The target is an XRE family transcriptional regulator from Eubacterium, or possibly one domain of it. Its binding site is mostly helical, with an exposed phenylalanine, a run of acidic side chains and a small basic patch.

Target sequence: MKSIPTSELLKQLNNANNLDEYFKQNQEYFLDNTISEYLYNVFAEKCLVKSRVFRKAEIDEIYGYQIFSGKKNPSRNTLIAICIGARFTLNEIQSALKIAGYATLYSKSKRDSIIIFGINNSKDVCEINEMLFEQNENTLN

Starting minibinder, 63 residues: MSERERERRRERERRARAYIPYLAQLYKDLKDALEDEPEEEQEKAAGIYRRTLEKFREFLEEQ

Co-folded model of the target and the binder:
């Protein structure tokens, strides 16, 4: 997928006379991956075992497989938990959130800053949940 | 009761209610780890459960 500044693409959309022409001229710039495709590709690249990640993420195994098949979209919390259980980097987690249509982790959010801190210090899901609970924040599960 | 005291009481009630489902999840995690996970994971689950139980006991005694 080729990159273009969002502001430039918006300018072309604002000036477009019809939607089909806009799509034909710009289709190479559109995101064409679903969250299930992104997770599948990263898991394959990292040689990860799905069932072990679901246990580490403390999520239901059936629900986890439904997410990977595309039958179900994960919640923001579930997606973060899967990514942490899979030992994604912060950048990979931010990409997953964007692809799924969620707000990325934001360091000026108290809750998100705890999660970022946990990721940066190689904490797993249960350890991050302990930190969240200590700070009176909702846990990931 | 002042407004600050009312807010403090509401916060304490929310905190008390949060402990129960969280401890239930931690107990389940520990039970699962004892059945299927290596010792390191069992010790981690047990540690979190024990620390959280102790904090809950202290929380209840603050009154």
């Amino acid at each position: 997928m080729k990159s273009i500044p969002t502001s430039e693409l918006l300018k072309q959309l604002n000036n477009a006379n019809n939607l089909d022409e806009y799509f034909k001229q710009n289709q190479e710039y559109f995101l064409d991956n679903t969250i299930s495709e992104y997770l599948y590709n990263v898991f394959a690249e990292k040689c990860l075992v799905k069932s072990r990640v679901f246990r580490k993420a403390e999520i239901d195994e059936i629900y986890g497989y439904q997410i990977f098949s595309g039958k179900k979209n994960p919640s923001r919390n579930t997606l973060i938990a899967i990514c942490i259980g899979a030992r994604f980097t912060l950048n990979e987690i931010q990409s997953a959130l964007k692809i799924a249509g969620y707000a990325t982790l934001y360091s000026k959010s108290k809750r998100d800053s705890i999660i970022i801190f946990g990721i940066n210090n190689s904490k797993d899901v249960c350890e991050i949940n302990e930190m969240l609970f200590e700070q009176n924040e909702n846990t990931l599960n | 009761m002042s407004e600050r005291e009312r807010e403090r009481r509401r916060e304490r009630e929310r905190r008390a209610r949060a402990y129960i489902p969280y401890l239930a999840q931690l107990y389940k995690d520990l039970k699962d780890a004892l059945e299927d996970e290596p010792e390191e994971e069992q010790e981690k689950a047990a540690g979190i459960y024990r620390r959280t139980l102790e904090k809950f006991r202290e929380f209840l005694e603050e009154q």

Helix 1 of the binder lays R15, Y19 and Y22 against target F133. On helix 2, I48 rests on target C126 and E130, while E41, K44, R51 and K55 form salt bridges with target K56, D124, E130 and E134, respectively. All structures here come from a model, and all binding effects are computed from them rather than measured. Each candidate makes its swaps on the running best, initially the starting binder.

Y19M+E37D changes a tyrosine lying against target F133 and a loop glutamate that grazes target R55. Predicted binding after these swaps is sharply reduced. The model cannot place the binder reliably, so there are no new contacts to read. Methionine may be a poor substitute for ring-to-ring packing, though the loop swap could contribute.

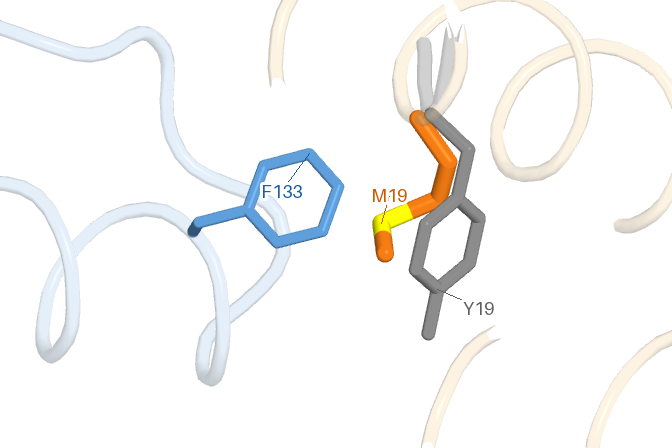
Y19M overlaid on the earlier pose beside target F133, with the old side chain gray, the new one orange and target residues blue. Dashes in these pictures mark polar contacts in a single prediction; the text counts only contacts that most of the models share.

D29N+I48E replaces an aspartate near the like-charged target E58 and the isoleucine on target C126 and E130. After these swaps, the predicted affinity is lower. Binder N29 hydrogen-bonds to target E58, and binder E48 still meets target C126 but brings its negative charge close to target E130. That repulsion probably outweighs any relief at position 29.

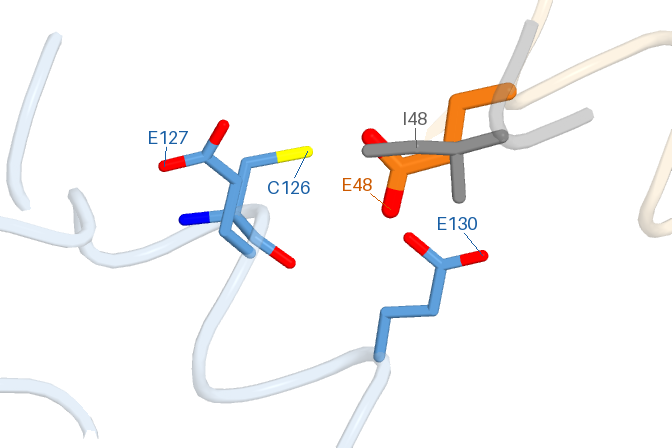
I48E with target C126, E127 and E130.

R9E+D32L alters two helix 1 residues that have no lasting contact with the target. The predicted outcome is a gain of affinity, and this candidate becomes the running best. Neither new residue makes a steady contact either, so direct contacts at these positions do not explain the gain.

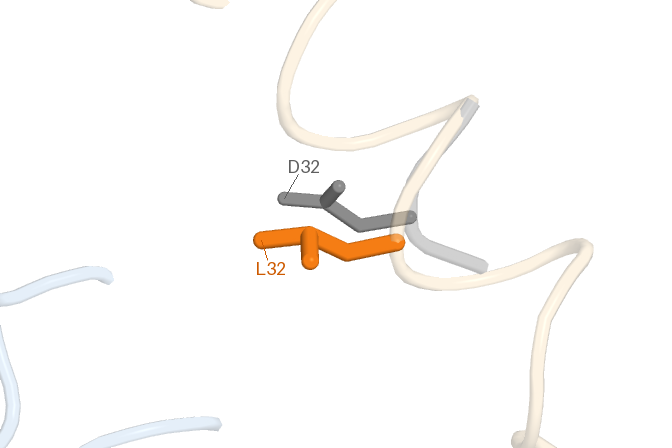
D32L, with no target residue near enough to draw.

R15Y+D36E+E37V+K55E reaches across the interface. Binder R15 lies against target F133 and N136, hydrogen-bonding to N136 and the F133 backbone. Binder D36 and E37 now pair with target R55, and binder K55 with target E134. Carrying these swaps, the binder is expected to bind far worse than the running best. No dependable pose emerges. Plausibly, tyrosine cannot reproduce arginine's hydrogen bonds, valine forfeits a salt bridge and binder E55 repels its former partner.

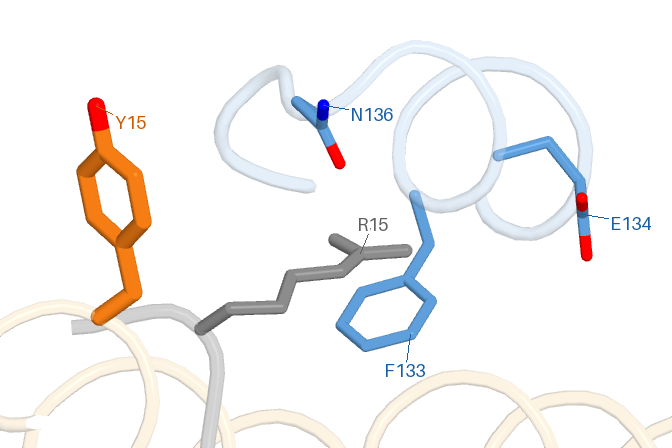
R15Y overlaid on the earlier pose, with target F133, E134 and N136.

R15E+Q25N+I48L+K55R changes the same arginine, a glutamine touching target N141, the isoleucine on target C126 and E130, and the lysine paired with target E134. The computed binding call is a large loss, and the binder's placement is uncertain. R15E is the likeliest suspect, since it trades a hydrogen-bond donor for an acid beside an acidic surface, but its effect is not isolated.

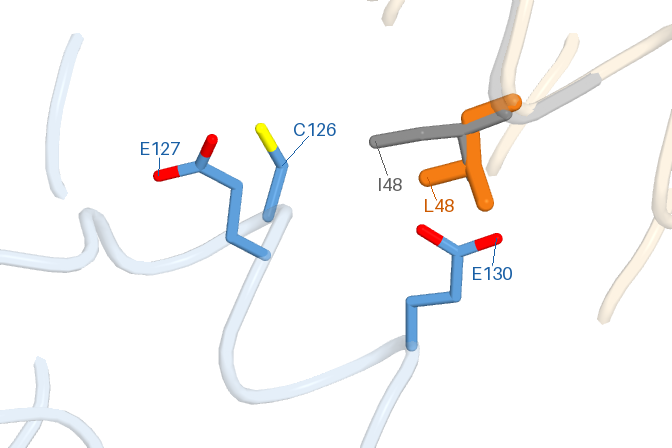
I48L overlaid on the earlier pose, with target C126, E127 and E130.

A18Y+E37R replaces an alanine that just brushes target F133 and a glutamate paired with target R55. Modelled binding after these swaps is greatly reduced. The complex has no well-defined arrangement. Tyrosine may be too bulky for the alanine's space, and the new arginine would face a positive charge.

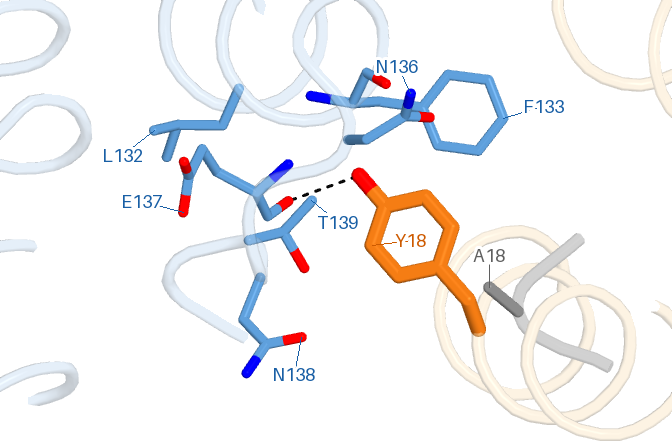
A18Y with target L132, F133 and N136 through T139.

Y19W+R51E changes the tyrosine on target F133 and the arginine bridged to target E130. With this pair, the predicted affinity is much lower. The model offers no trustworthy contacts. Reversing the charge at binder position 51 probably turns attraction into repulsion, which leaves open whether tryptophan alone would fit.

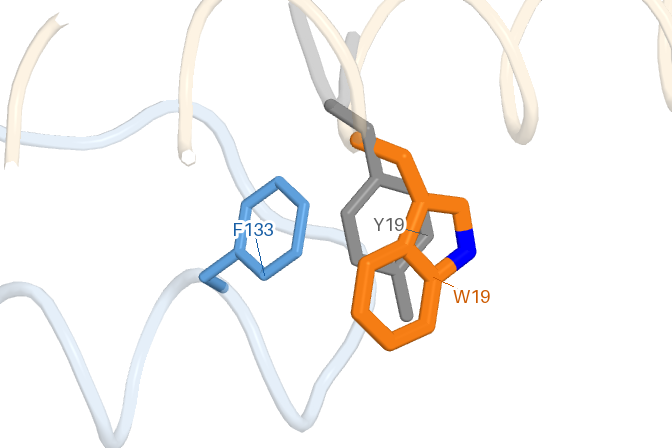
Y19W overlaid on the earlier pose, with target F133.

Y22E+E41D replaces the ring resting on target F133 and T139 and shortens the acid paired with target K56. The predicted outcome is a large loss of affinity, with no settled binding mode. Glutamate would bring charge where a ring covered a hydrophobic surface, and aspartate may reach the target lysine less easily.

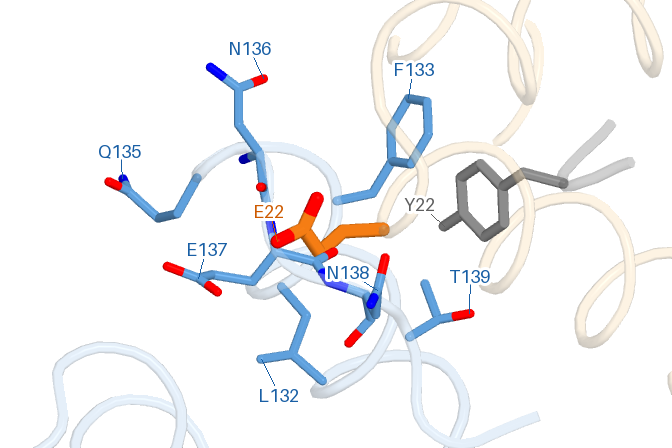
Y22E overlaid on the earlier pose, with target residues including F133, N136 and T139.

Q25R+D29N changes the glutamine against target N141 and the aspartate pressed close to target E58. Carrying both, the binder is predicted to bind far better than the running best, and both are kept. Binder R25 forms a salt bridge with target E58 and hydrogen-bonds to target T139 and the backbone of target N141. Binder N29 hydrogen-bonds to target E58. The likely reason is that this target acid now has two favorable partners in place of a repelling one. D29N also appeared in a losing candidate, with I48E, so its own share is unknown.

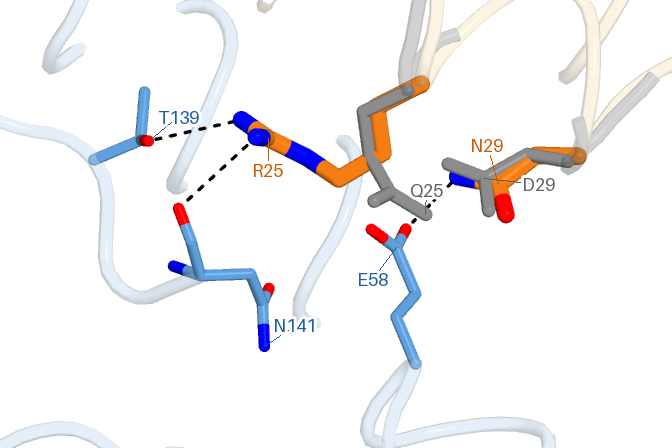
Q25R+D29N with target E58, T139 and N141.

Y19D+L32Q+D36V+E41K alters the tyrosine on target F133, a leucine that now has a backbone hydrogen bond to target R55, and the acids paired with target R55 and K56. The computed call for binding is a large loss. No reliable pose is found. The swaps probably weaken both ends of the interface, removing aromatic packing at one and charge pairing at the other.

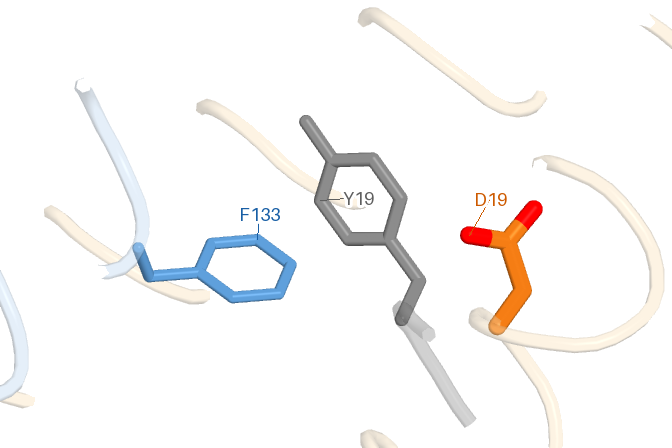
Y19D overlaid on the earlier pose, with target F133.

R15Q+Y19S+A33I+K44R changes two residues covering target F133, an alanine skimming target R55, and the lysine that bridges to target D124 while lying along target C126 and E127. Binding after these swaps is predicted to fall steeply. The model cannot settle where the binder sits. Shorter polar side chains at binder positions 15 and 19 may leave the target's phenylalanine uncovered, although the four effects cannot be separated.

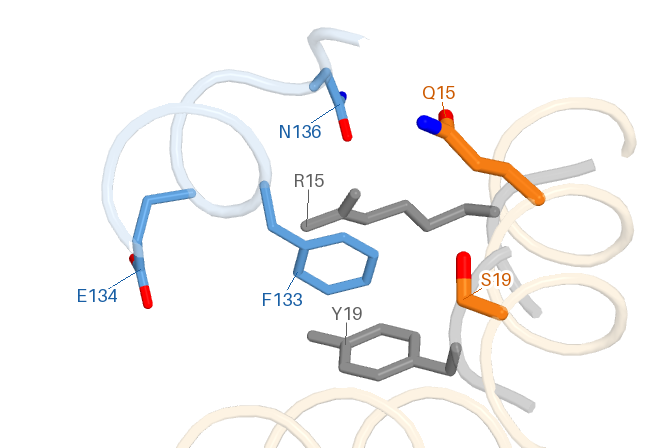
R15Q+Y19S overlaid on the earlier pose, with target F133, E134 and N136.

Y22N+E37S replaces the tyrosine on target F133 and T139 and a glutamate bridged to target R55. After these swaps, the expected affinity is lower. Binder N22 still meets target F133 but loses T139, and binder S37 hardly reaches target R55. Binder R25 also loses its hydrogen bond to the target N141 backbone. New salt bridges from binder E41 and K44 to target R52 and E127, respectively, apparently do not make up for the shorter side chains.

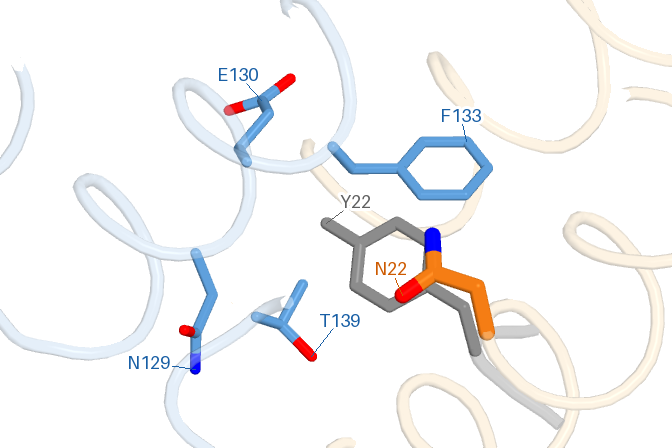
Y22N with target N129, E130, F133 and T139.

D36E+K44F+I48V+R51Y changes the binder's salt-bridge partners for target R55, D124 and E130, along with the isoleucine on target C126 and E130. With these swaps, the binder is modelled as binding far worse than the running best. Its position is unresolved. Putting neutral rings in place of two positive side chains likely removes much of helix 2's attraction to the acidic surface.

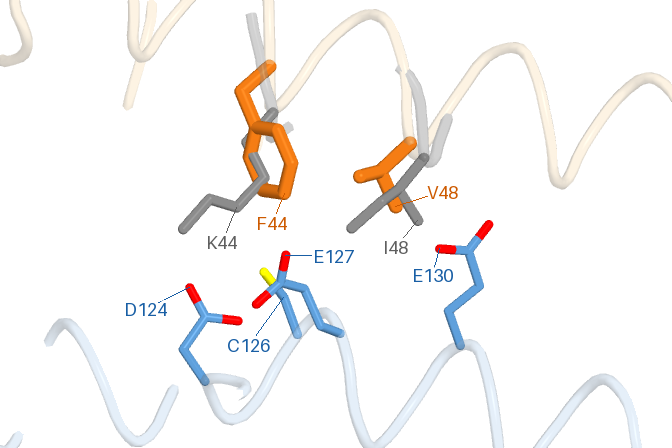
K44F+I48V overlaid on the earlier pose, with target D124, C126, E127 and E130.

A16Y+Y27E+R50L+E62Q alters four residues with no consistent target contact. The predicted outcome is a gain of affinity, and all four are carried forward. The new residues also lack steady contacts, so the interface offers no explanation. An effect on the binder's own fold or overall charge is possible.

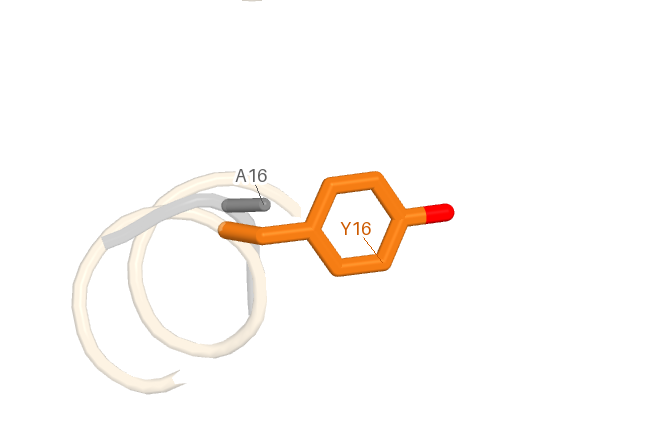
A16Y, with no target residue close enough to show.

E9R+R25E restores the original arginine at a position without steady contact and reverses the charge of binder R25, whose only steady contact in the running best is with target N141. The predicted binding call is a large loss. No convincing pose results. Binder E25 would probably be repelled by nearby target E58, and undoing R9E may add to the cost.

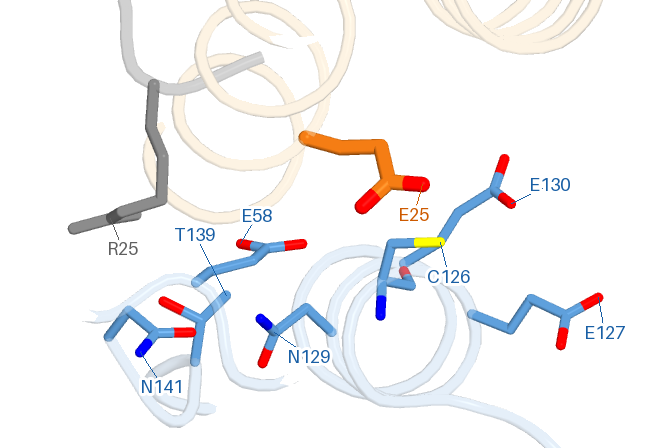
R25E overlaid on the earlier pose, with target residues including E58, T139 and N141.

Y22F+K55R changes the ring on target F133 and T139 and the lysine paired with target E134. Predicted binding after these swaps is about unchanged, and the running best stays. Binder F22 keeps both contacts and adds target N129, while binder R55 bridges to target E130 and E134. This suggests that the ring and the positive charge matter more than the hydroxyl or the choice of basic residue, and that extra contacts need not bring a gain.

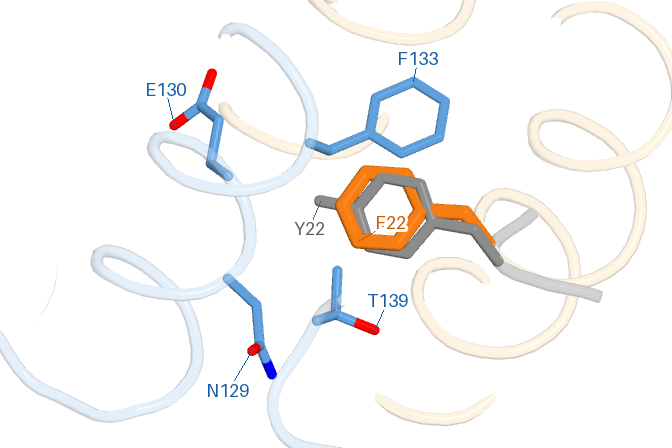
Y22F with target N129, E130, F133 and T139.

R15K+Y19H+D36S+E41Q replaces the arginine hydrogen-bonded to target F133 and N136, the neighboring tyrosine on target F133, and the acids paired with target R55 and K56. After these swaps, the computed affinity is much lower. Binder H19 still lies on target F133, but binder K15 only grazes target N136, and binder S36 and Q41 form no salt bridges. Lysine seems to lack the reach and hydrogen-bond geometry of arginine here, and the lost charge pairs probably contribute.

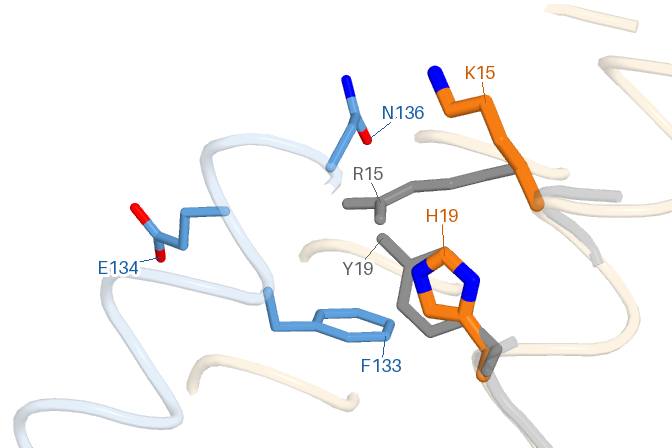
R15K+Y19H with target F133, E134 and N136.

The best design overall carries R9E+D32L, Q25R+D29N and A16Y+Y27E+R50L+E62Q. It is predicted to bind far better than the starting binder, with a confidently modelled interface.

Final sequence: MSERERERERERERRYRAYIPYLARLEKNLKLALEDEPEEEQEKAAGIYLRTLEKFREFLEQQ

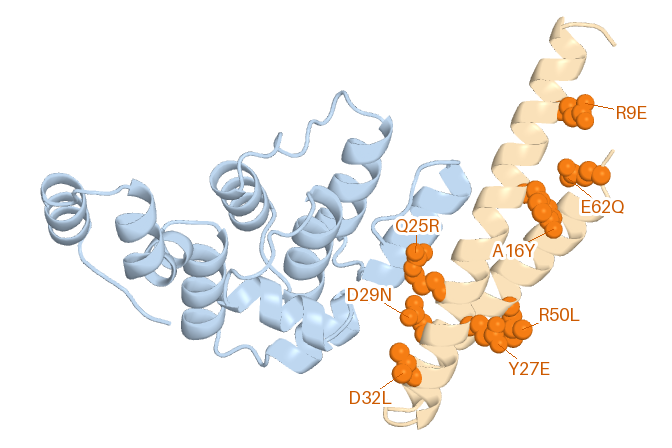
The final complex, with the target pale blue, the binder pale orange and side chains that differ from the start as orange spheres.

The predictions favor a binder that surrounds target F133 with arginine at position 15 and aromatic rings at 19 and 22. Tyrosine is the best-supported choice at 19, while phenylalanine also appears acceptable at 22. Near target E58, T139 and N141, they favor binder R25 together with the neutral hydrogen-bond donor N29. Elsewhere they favor complementary charges: binder D36, E37 and E41 opposite target R55 and K56, and basic residues at binder positions 44, 51 and 55 opposite target D124, E130 and E134, with the binder's nonpolar I48 against target C126.

The predictions disfavor acids at binder positions 15, 19, 22, 25, 48, 51 and 55, small polar replacements for the interface rings, removal of the acids facing the basic patch, and possibly bulk at 18. Positions outside the interface can also shift predicted binding. Since every candidate combines several swaps, each preference at a single position remains an inference.